Designing a nanobody against a Massilia DUF6916 protein

The target is a DUF6916 domain-containing protein from unclassified Massilia, possibly one domain of it.

Target sequence: MSILISAFTLAGFSAHLGSAFTLNGSDGLALTLAEAESLPGQAPGASSFSLIFRGPAHALLEQATHTLAHPAMGLLSLFLVPVGREADGVHYQAIFN

Starting nanobody, numbered sequentially along the chain: QVQLQESGGGLVQAGGSLRLSCAASGRALSNYDVGWFRQAPGKEREFVATIIRSDGSTYYTDSVKGRFTISRDNAKNTVYLQMNSLKPDDTAVYYCAATDNPYAFLDNPDSYDYWGQGTQVTVSS

Here is the predicted structure of the unmutated complex.
């Protein structure tokens, strides 16, 4: 019945909107998955999507591949780009093509 | 391109220790996330531990936390798994694996492209 997650999909992340993803295991920063959106108008055959994670205002992560742990999705390696600082914290984008 | 060779397996009594080595050739392991997986008879291959290329962070499955330590020696191009306080339930073939994919589920064996042949660990009661 349980299947190991082996692909990054919009539906997979959308099921976990609002949930926390932890950097560097349980001792690291927590990022909240705030948005998961398809990216219209991309190249032919694209099933591209974008994620926005929200992190604390006082900790700015570098633009780099980061490892996130999630209780349901397991251990993920994602490239995160800081794209803004808002009243609710720093926003990071991951884009999937 | 990268070739992986495990060593250090064997027979050990419960409570004992072993250190597994995963020696690489062809490419530097510093370019890869490296994981240890194990497979007991009749079971699926399961995640044990991973070490991350970018910062050396480590992650472990719950059943081995506090007992197993993954480490990397870039000068020897080798990743180790130190296994302490071994239990009969740790009996399995242990595999090291590597991936350079920028997006991966690092606790899923399907995310890894390069595998060693495995080394048997047998823990007797």

Every structure and every effect on binding described here is predicted by computation, not measured.

What happens when the binder takes I to T at position 52, S to V at 57 and L to Y at 106? Computed binding goes down. In CDR2, I52 grazes target T67 and S57 hydrogen-bonds to target N24, which valine's side chain cannot do. In CDR3, L106 pairs backbones with target L75 and rests against L75 and S77. The variant has no reliable placement, and no single swap can be blamed.

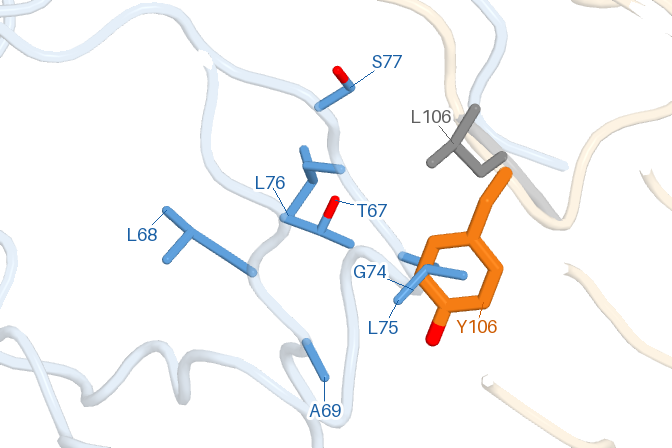
L to Y at 106, overlaid on the earlier pose near target T67, L75 and S77, with the old side chain gray, the new one orange and the target blue. These views use one predicted model apiece and draw its polar contacts as dashes; some don't hold up in repeat predictions, and the text doesn't count them.

How does L to I at position 106 fare? It is a poorer predicted binder, with an uncertain pose. Isoleucine branches closer to the backbone than leucine, which may alter the fit against target L75 and S77 in this design.

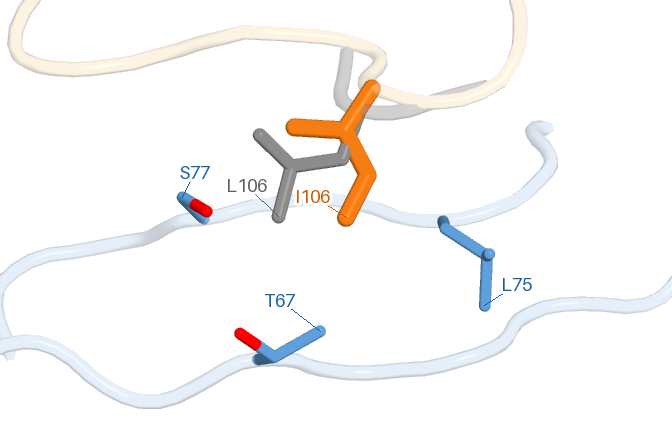
L to I at 106, beside target T67, L75 and S77.

What does F to D at position 105 do? It is predicted to destabilize the complex. The binder's F105, in CDR3, lies against target I5, S6, A7, F8 and L76. Aspartate yields no dependable pose, plausibly because this largely nonpolar patch offers little to offset a charge.

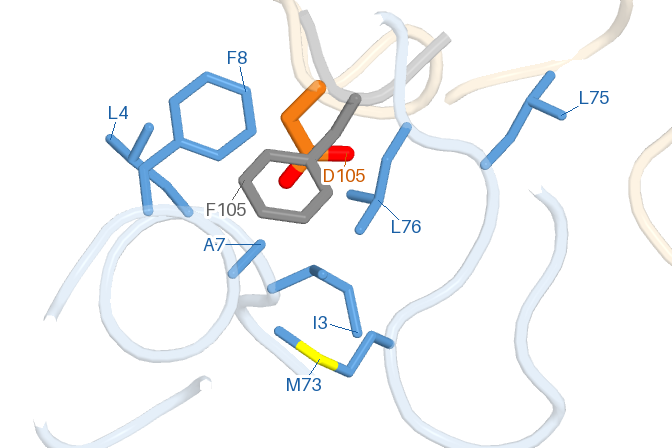
F to D at 105, near target A7, F8 and L76.

What comes of S to W at position 54, Y to R at 103 and D to S at 107? The combination is computed to be unfavorable, and its placement is unclear. Binder S54 has no lasting contact, but Y103 packs against target F8, L78, F79 and F96, a greasy setting that may suit arginine poorly. Binder D107 touches target G74 and L75 and hydrogen-bonds to the L75 backbone. Any of the swaps could contribute.

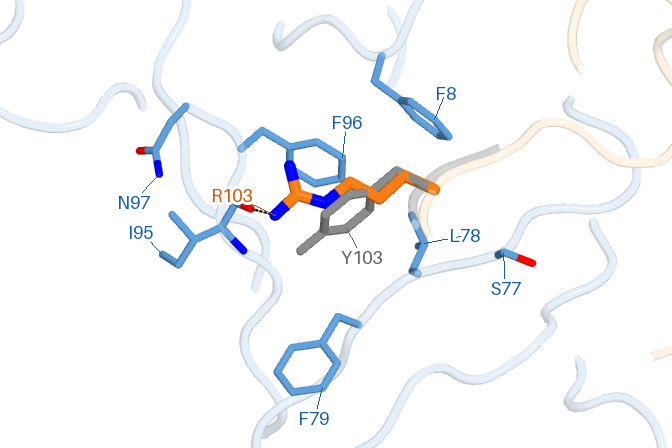
Y to R at 103, near target F8, L78, F79 and F96.

How does the binder respond to S to L at position 57, Y to H at 59 and N to M at 108? Its computed binding falls. Binder Y59 lies against target N24, T67 and L75 and hydrogen-bonds to the N24 backbone, while N108 touches target L4 and bonds to the I5 backbone. The swaps shrink the ring and remove two polar side chains, but without a trustworthy pose their effects are unclear.

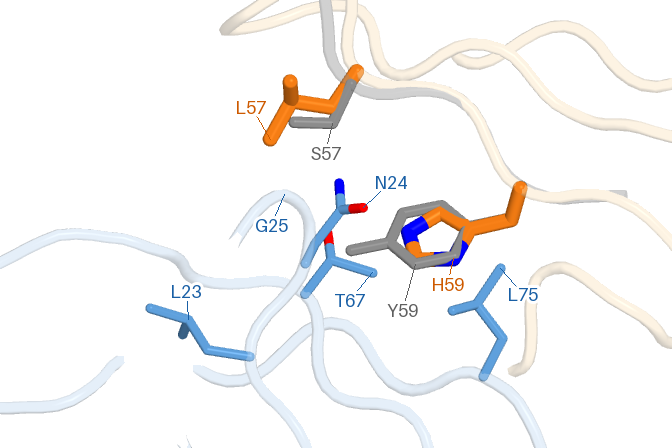
Y to H at 59 and S to L at 57, near target N24, T67 and L75.

What about Y to V at position 103? This swap is computed to be unfavorable. Valine is nonpolar, like the target's F8, L78, F79 and F96, yet no convincing pose emerges. Hydrophobic character alone does not seem to be enough here.

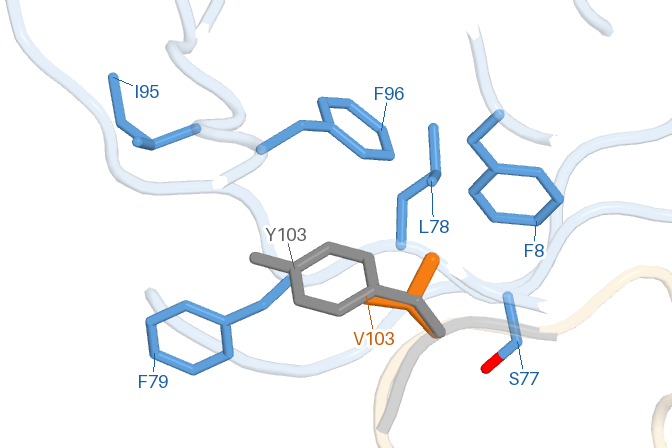
V in place of Y at 103, near target F8, L78, F79 and F96.

Where do S to T at position 57, F to D at 105 and N to L at 108 lead? They give a poorer predicted binder that cannot be placed reliably. Threonine retains a hydroxyl, but leucine lacks the amide that could bond to target I5. Aspartate at 105 already lowers computed binding by itself, so the other swaps cannot be judged.

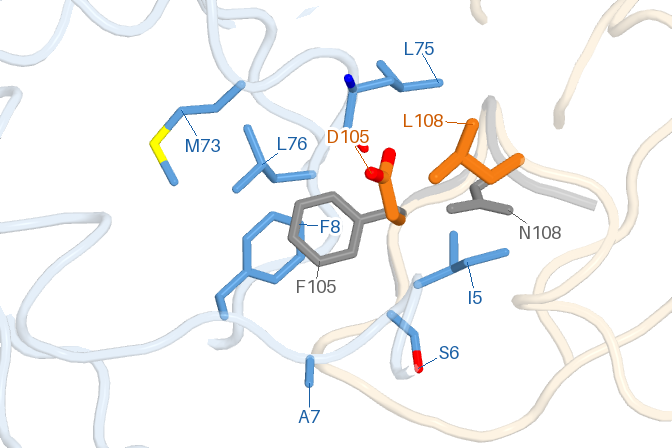
F to D at 105 and N to L at 108, near target I5, F8 and L76.

What is the effect of D to N at position 33, I to D at 52 and Y to S at 59? Together they are predicted to destabilize the complex, leaving the pose unresolved. Binder D33, in CDR1, only brushes target S77, as I52 does T67. Losing the Y59 ring that covers target N24, T67 and L75 is a plausible but unisolated cause.

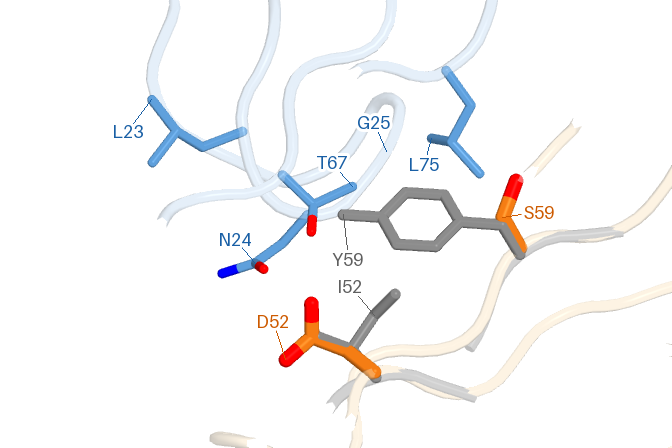
Y to S at 59 and I to D at 52, overlaid on the earlier pose near target N24, T67 and L75.

Does Y to F at position 103 change anything? Computed binding drops, and the pose is doubtful. Phenylalanine keeps the ring that meets target F8, L78, F79 and F96 and lacks only the hydroxyl. That hydroxyl makes no evident hydrogen bond, so the contacts do not explain the result.

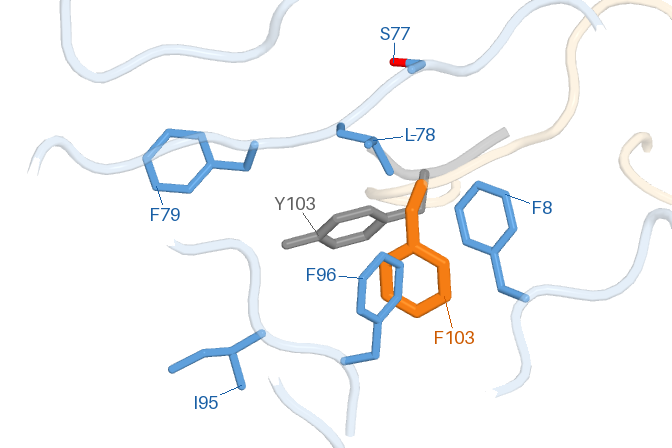
Y to F at 103, facing target F8, L78, F79 and F96.

And Y to N at position 103? Computed binding goes up, and this variant becomes the working design. Asparagine still touches target F8 and F96, trading the L78 and F79 packing for a hydrogen bond to the F79 backbone. Binder A104 gains a further backbone bond to target S77, while S57 loses its bond to N24. A compact polar residue may help CDR3 settle along the target strand.

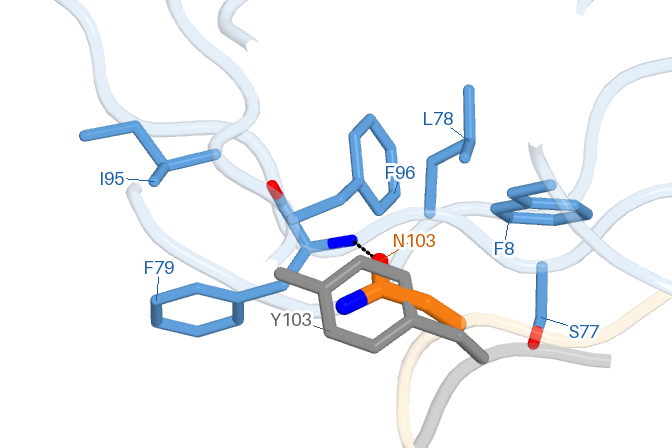
Y to N at 103, near target F8, F79 and F96.

What follows from L to N at position 106? The swap is predicted to destabilize the complex. Asparagine keeps the pairing with target L75 and replaces packing on S77 with hydrogen bonds to it. However, binder P102 and A104 lose backbone bonds to that same serine, so the new bonds may merely displace useful ones.

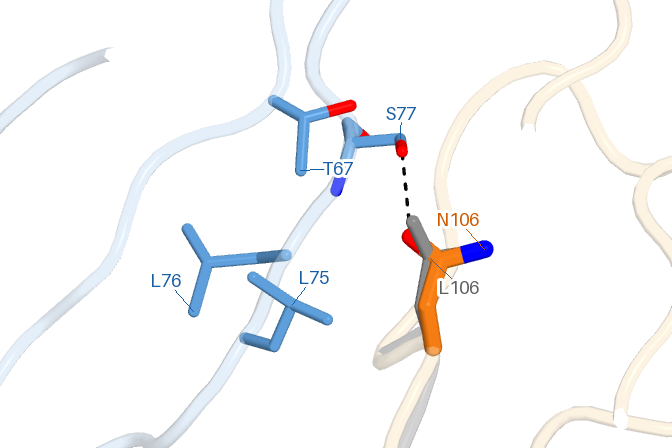
L to N at 106, beside target L75, L76 and S77.

How do Y to R at position 59, F to I at 105 and D to M at 107 work out? Computed binding falls sharply, with no credible pose. The swaps remove the ring over target T67 and L75, the ring against F8, M73 and L76, and the aspartate that bonds to the L75 backbone. Disturbing several anchors at once may account for the large loss.

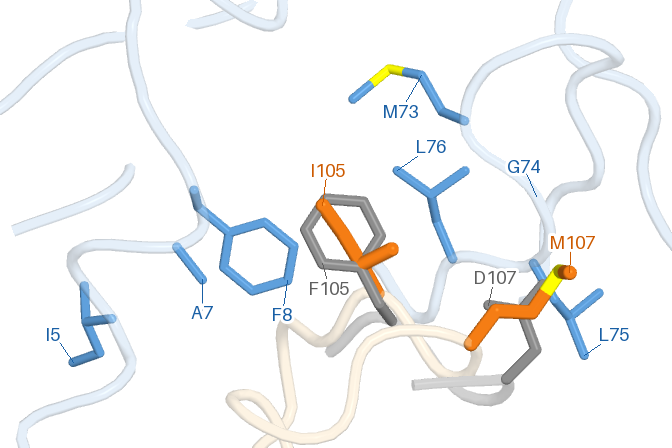
F to I at 105 and D to M at 107, near target F8, G74, L75 and L76.

What results from S to N at position 57, N to M at 103 and N to Y at 108? The set is computed to be unfavorable. Binder N57 only skims target N24. M103 packs more widely, against target F8, S77, L78, F79 and F96, but loses the F79 backbone bond. Y108 gives up the bond to target I5, and binder A104 loses one to S77. The added packing may not repay these combined losses.

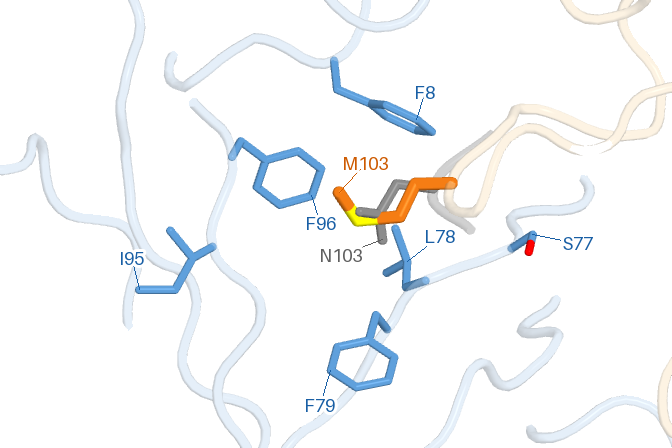
N to M at 103, near target F8, L78, F79 and F96.

What do D to E at position 33, P to L at 102 and F to Q at 105 bring? They make a better predicted binder, the new working design. Binder E33 just reaches target S77, and L102 packs on F79 where proline's backbone bonded to S77. Q105 covers less than phenylalanine but keeps target F8 and L76, and its neutral amide can bond to the M73 backbone. Binder N103 adds packing on target L78 and a bond to the I95 backbone, while A104 loses its extra bond to S77. The gain belongs to the group.

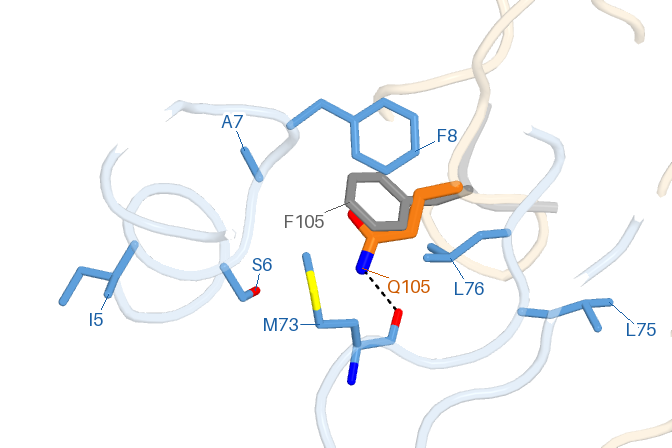
F to Q at 105, near target F8, M73 and L76.

What if the binder now takes N to Y at position 103? Computed binding declines. Tyrosine keeps the bonds to the target's F79 and I95 backbones and adds packing on F8, F79 and I95. The contacts do not explain the decline, though asparagine has now beaten tyrosine in two backgrounds.

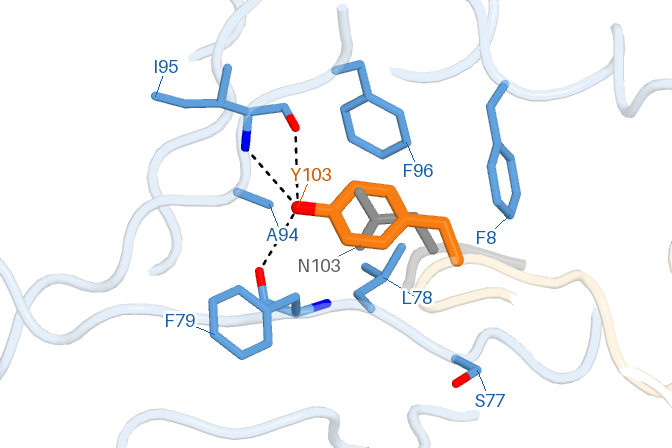
N to Y at 103, near target F8, F79, I95 and F96.

How does L to I at position 106 behave in this background? Computed binding is about unchanged, and the working design keeps leucine. Isoleucine retains the pairing and packing with target L75 but not the packing on S77. Meanwhile, binder E33 bonds to target S77 and Q105 to the S6 backbone. The earlier penalty for this swap seems to depend on the surrounding residues.

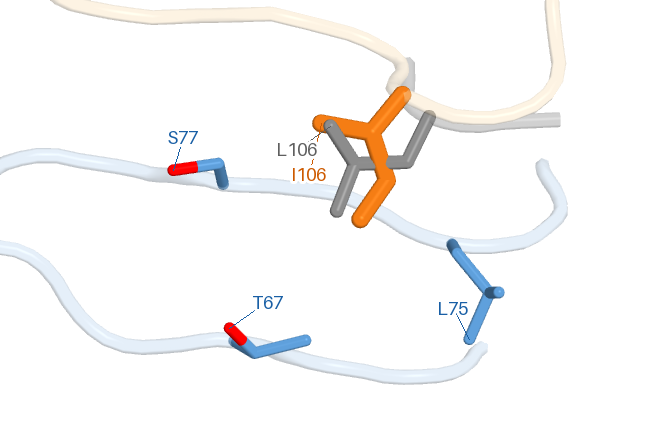
I in place of L at 106, near target T67, L75 and S77.

What does A to T at position 104 do? It is predicted to stabilize the complex and is kept. Like alanine, threonine pairs backbones with target S77. Binder E33 gains a bond to target S77 and Q105 one to the S6 backbone, but both also appeared in the previous step without a net gain. Threonine's preference for extended strands may be what steadies the pairing.

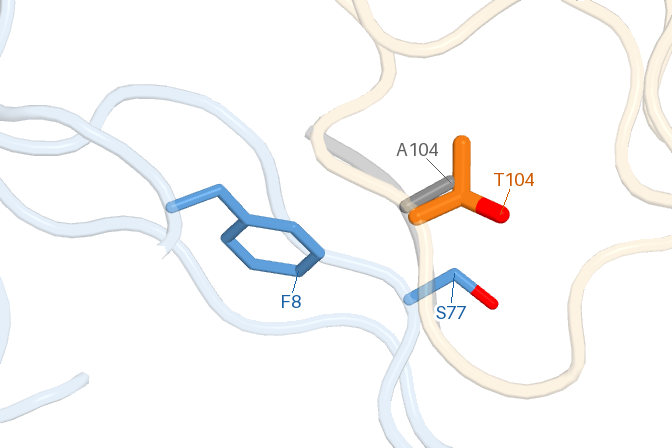
A to T at 104, beside target F8 and S77.

This working design is the best overall, a far better predicted binder than the start, with a confidently modelled interface. It carries E33, L102, N103, T104 and Q105.

Final sequence: QVQLQESGGGLVQAGGSLRLSCAASGRALSNYEVGWFRQAPGKEREFVATIIRSDGSTYYTDSVKGRFTISRDNAKNTVYLQMNSLKPDDTAVYYCAATDNLNTQLDNPDSYDYWGQGTQVTVSS

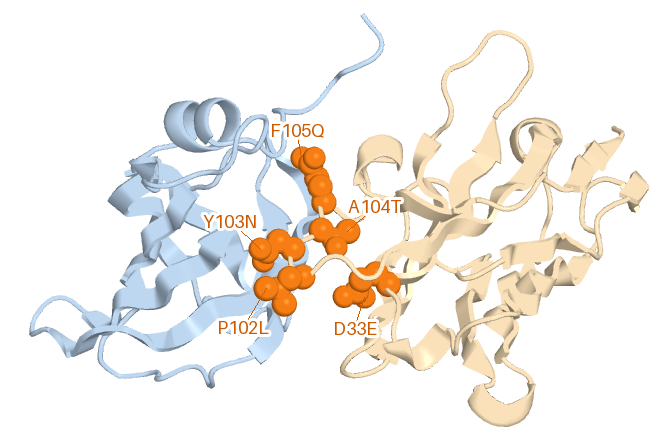
The final complex, with the target pale blue, the binder pale orange and side chains that differ from the start as orange spheres.

The predictions favor a CDR3 that lies along the target strand from M73 to F79, with binder 104 and 106 pairing backbones with target S77 and L75. They prefer threonine to alanine at 104, and leucine at 106, where isoleucine is tolerated in one background. At 103, compact, neutral asparagine does best, bonding to the target's F79 and I95 backbones amid F8, L78 and F96.

Binder Q105, L102 and E33 are supported only as a group, supplying an amide by the target's S6 and M73 backbones, nonpolar packing on F79 and a bond to S77. Binder Y59 and D107 hold the region around target L75 and look worth keeping, though neither is tested alone. The predictions disfavor aspartate at 105, asparagine at 106, and valine or aromatic rings at 103, and they do not reward extra contacts for their own sake.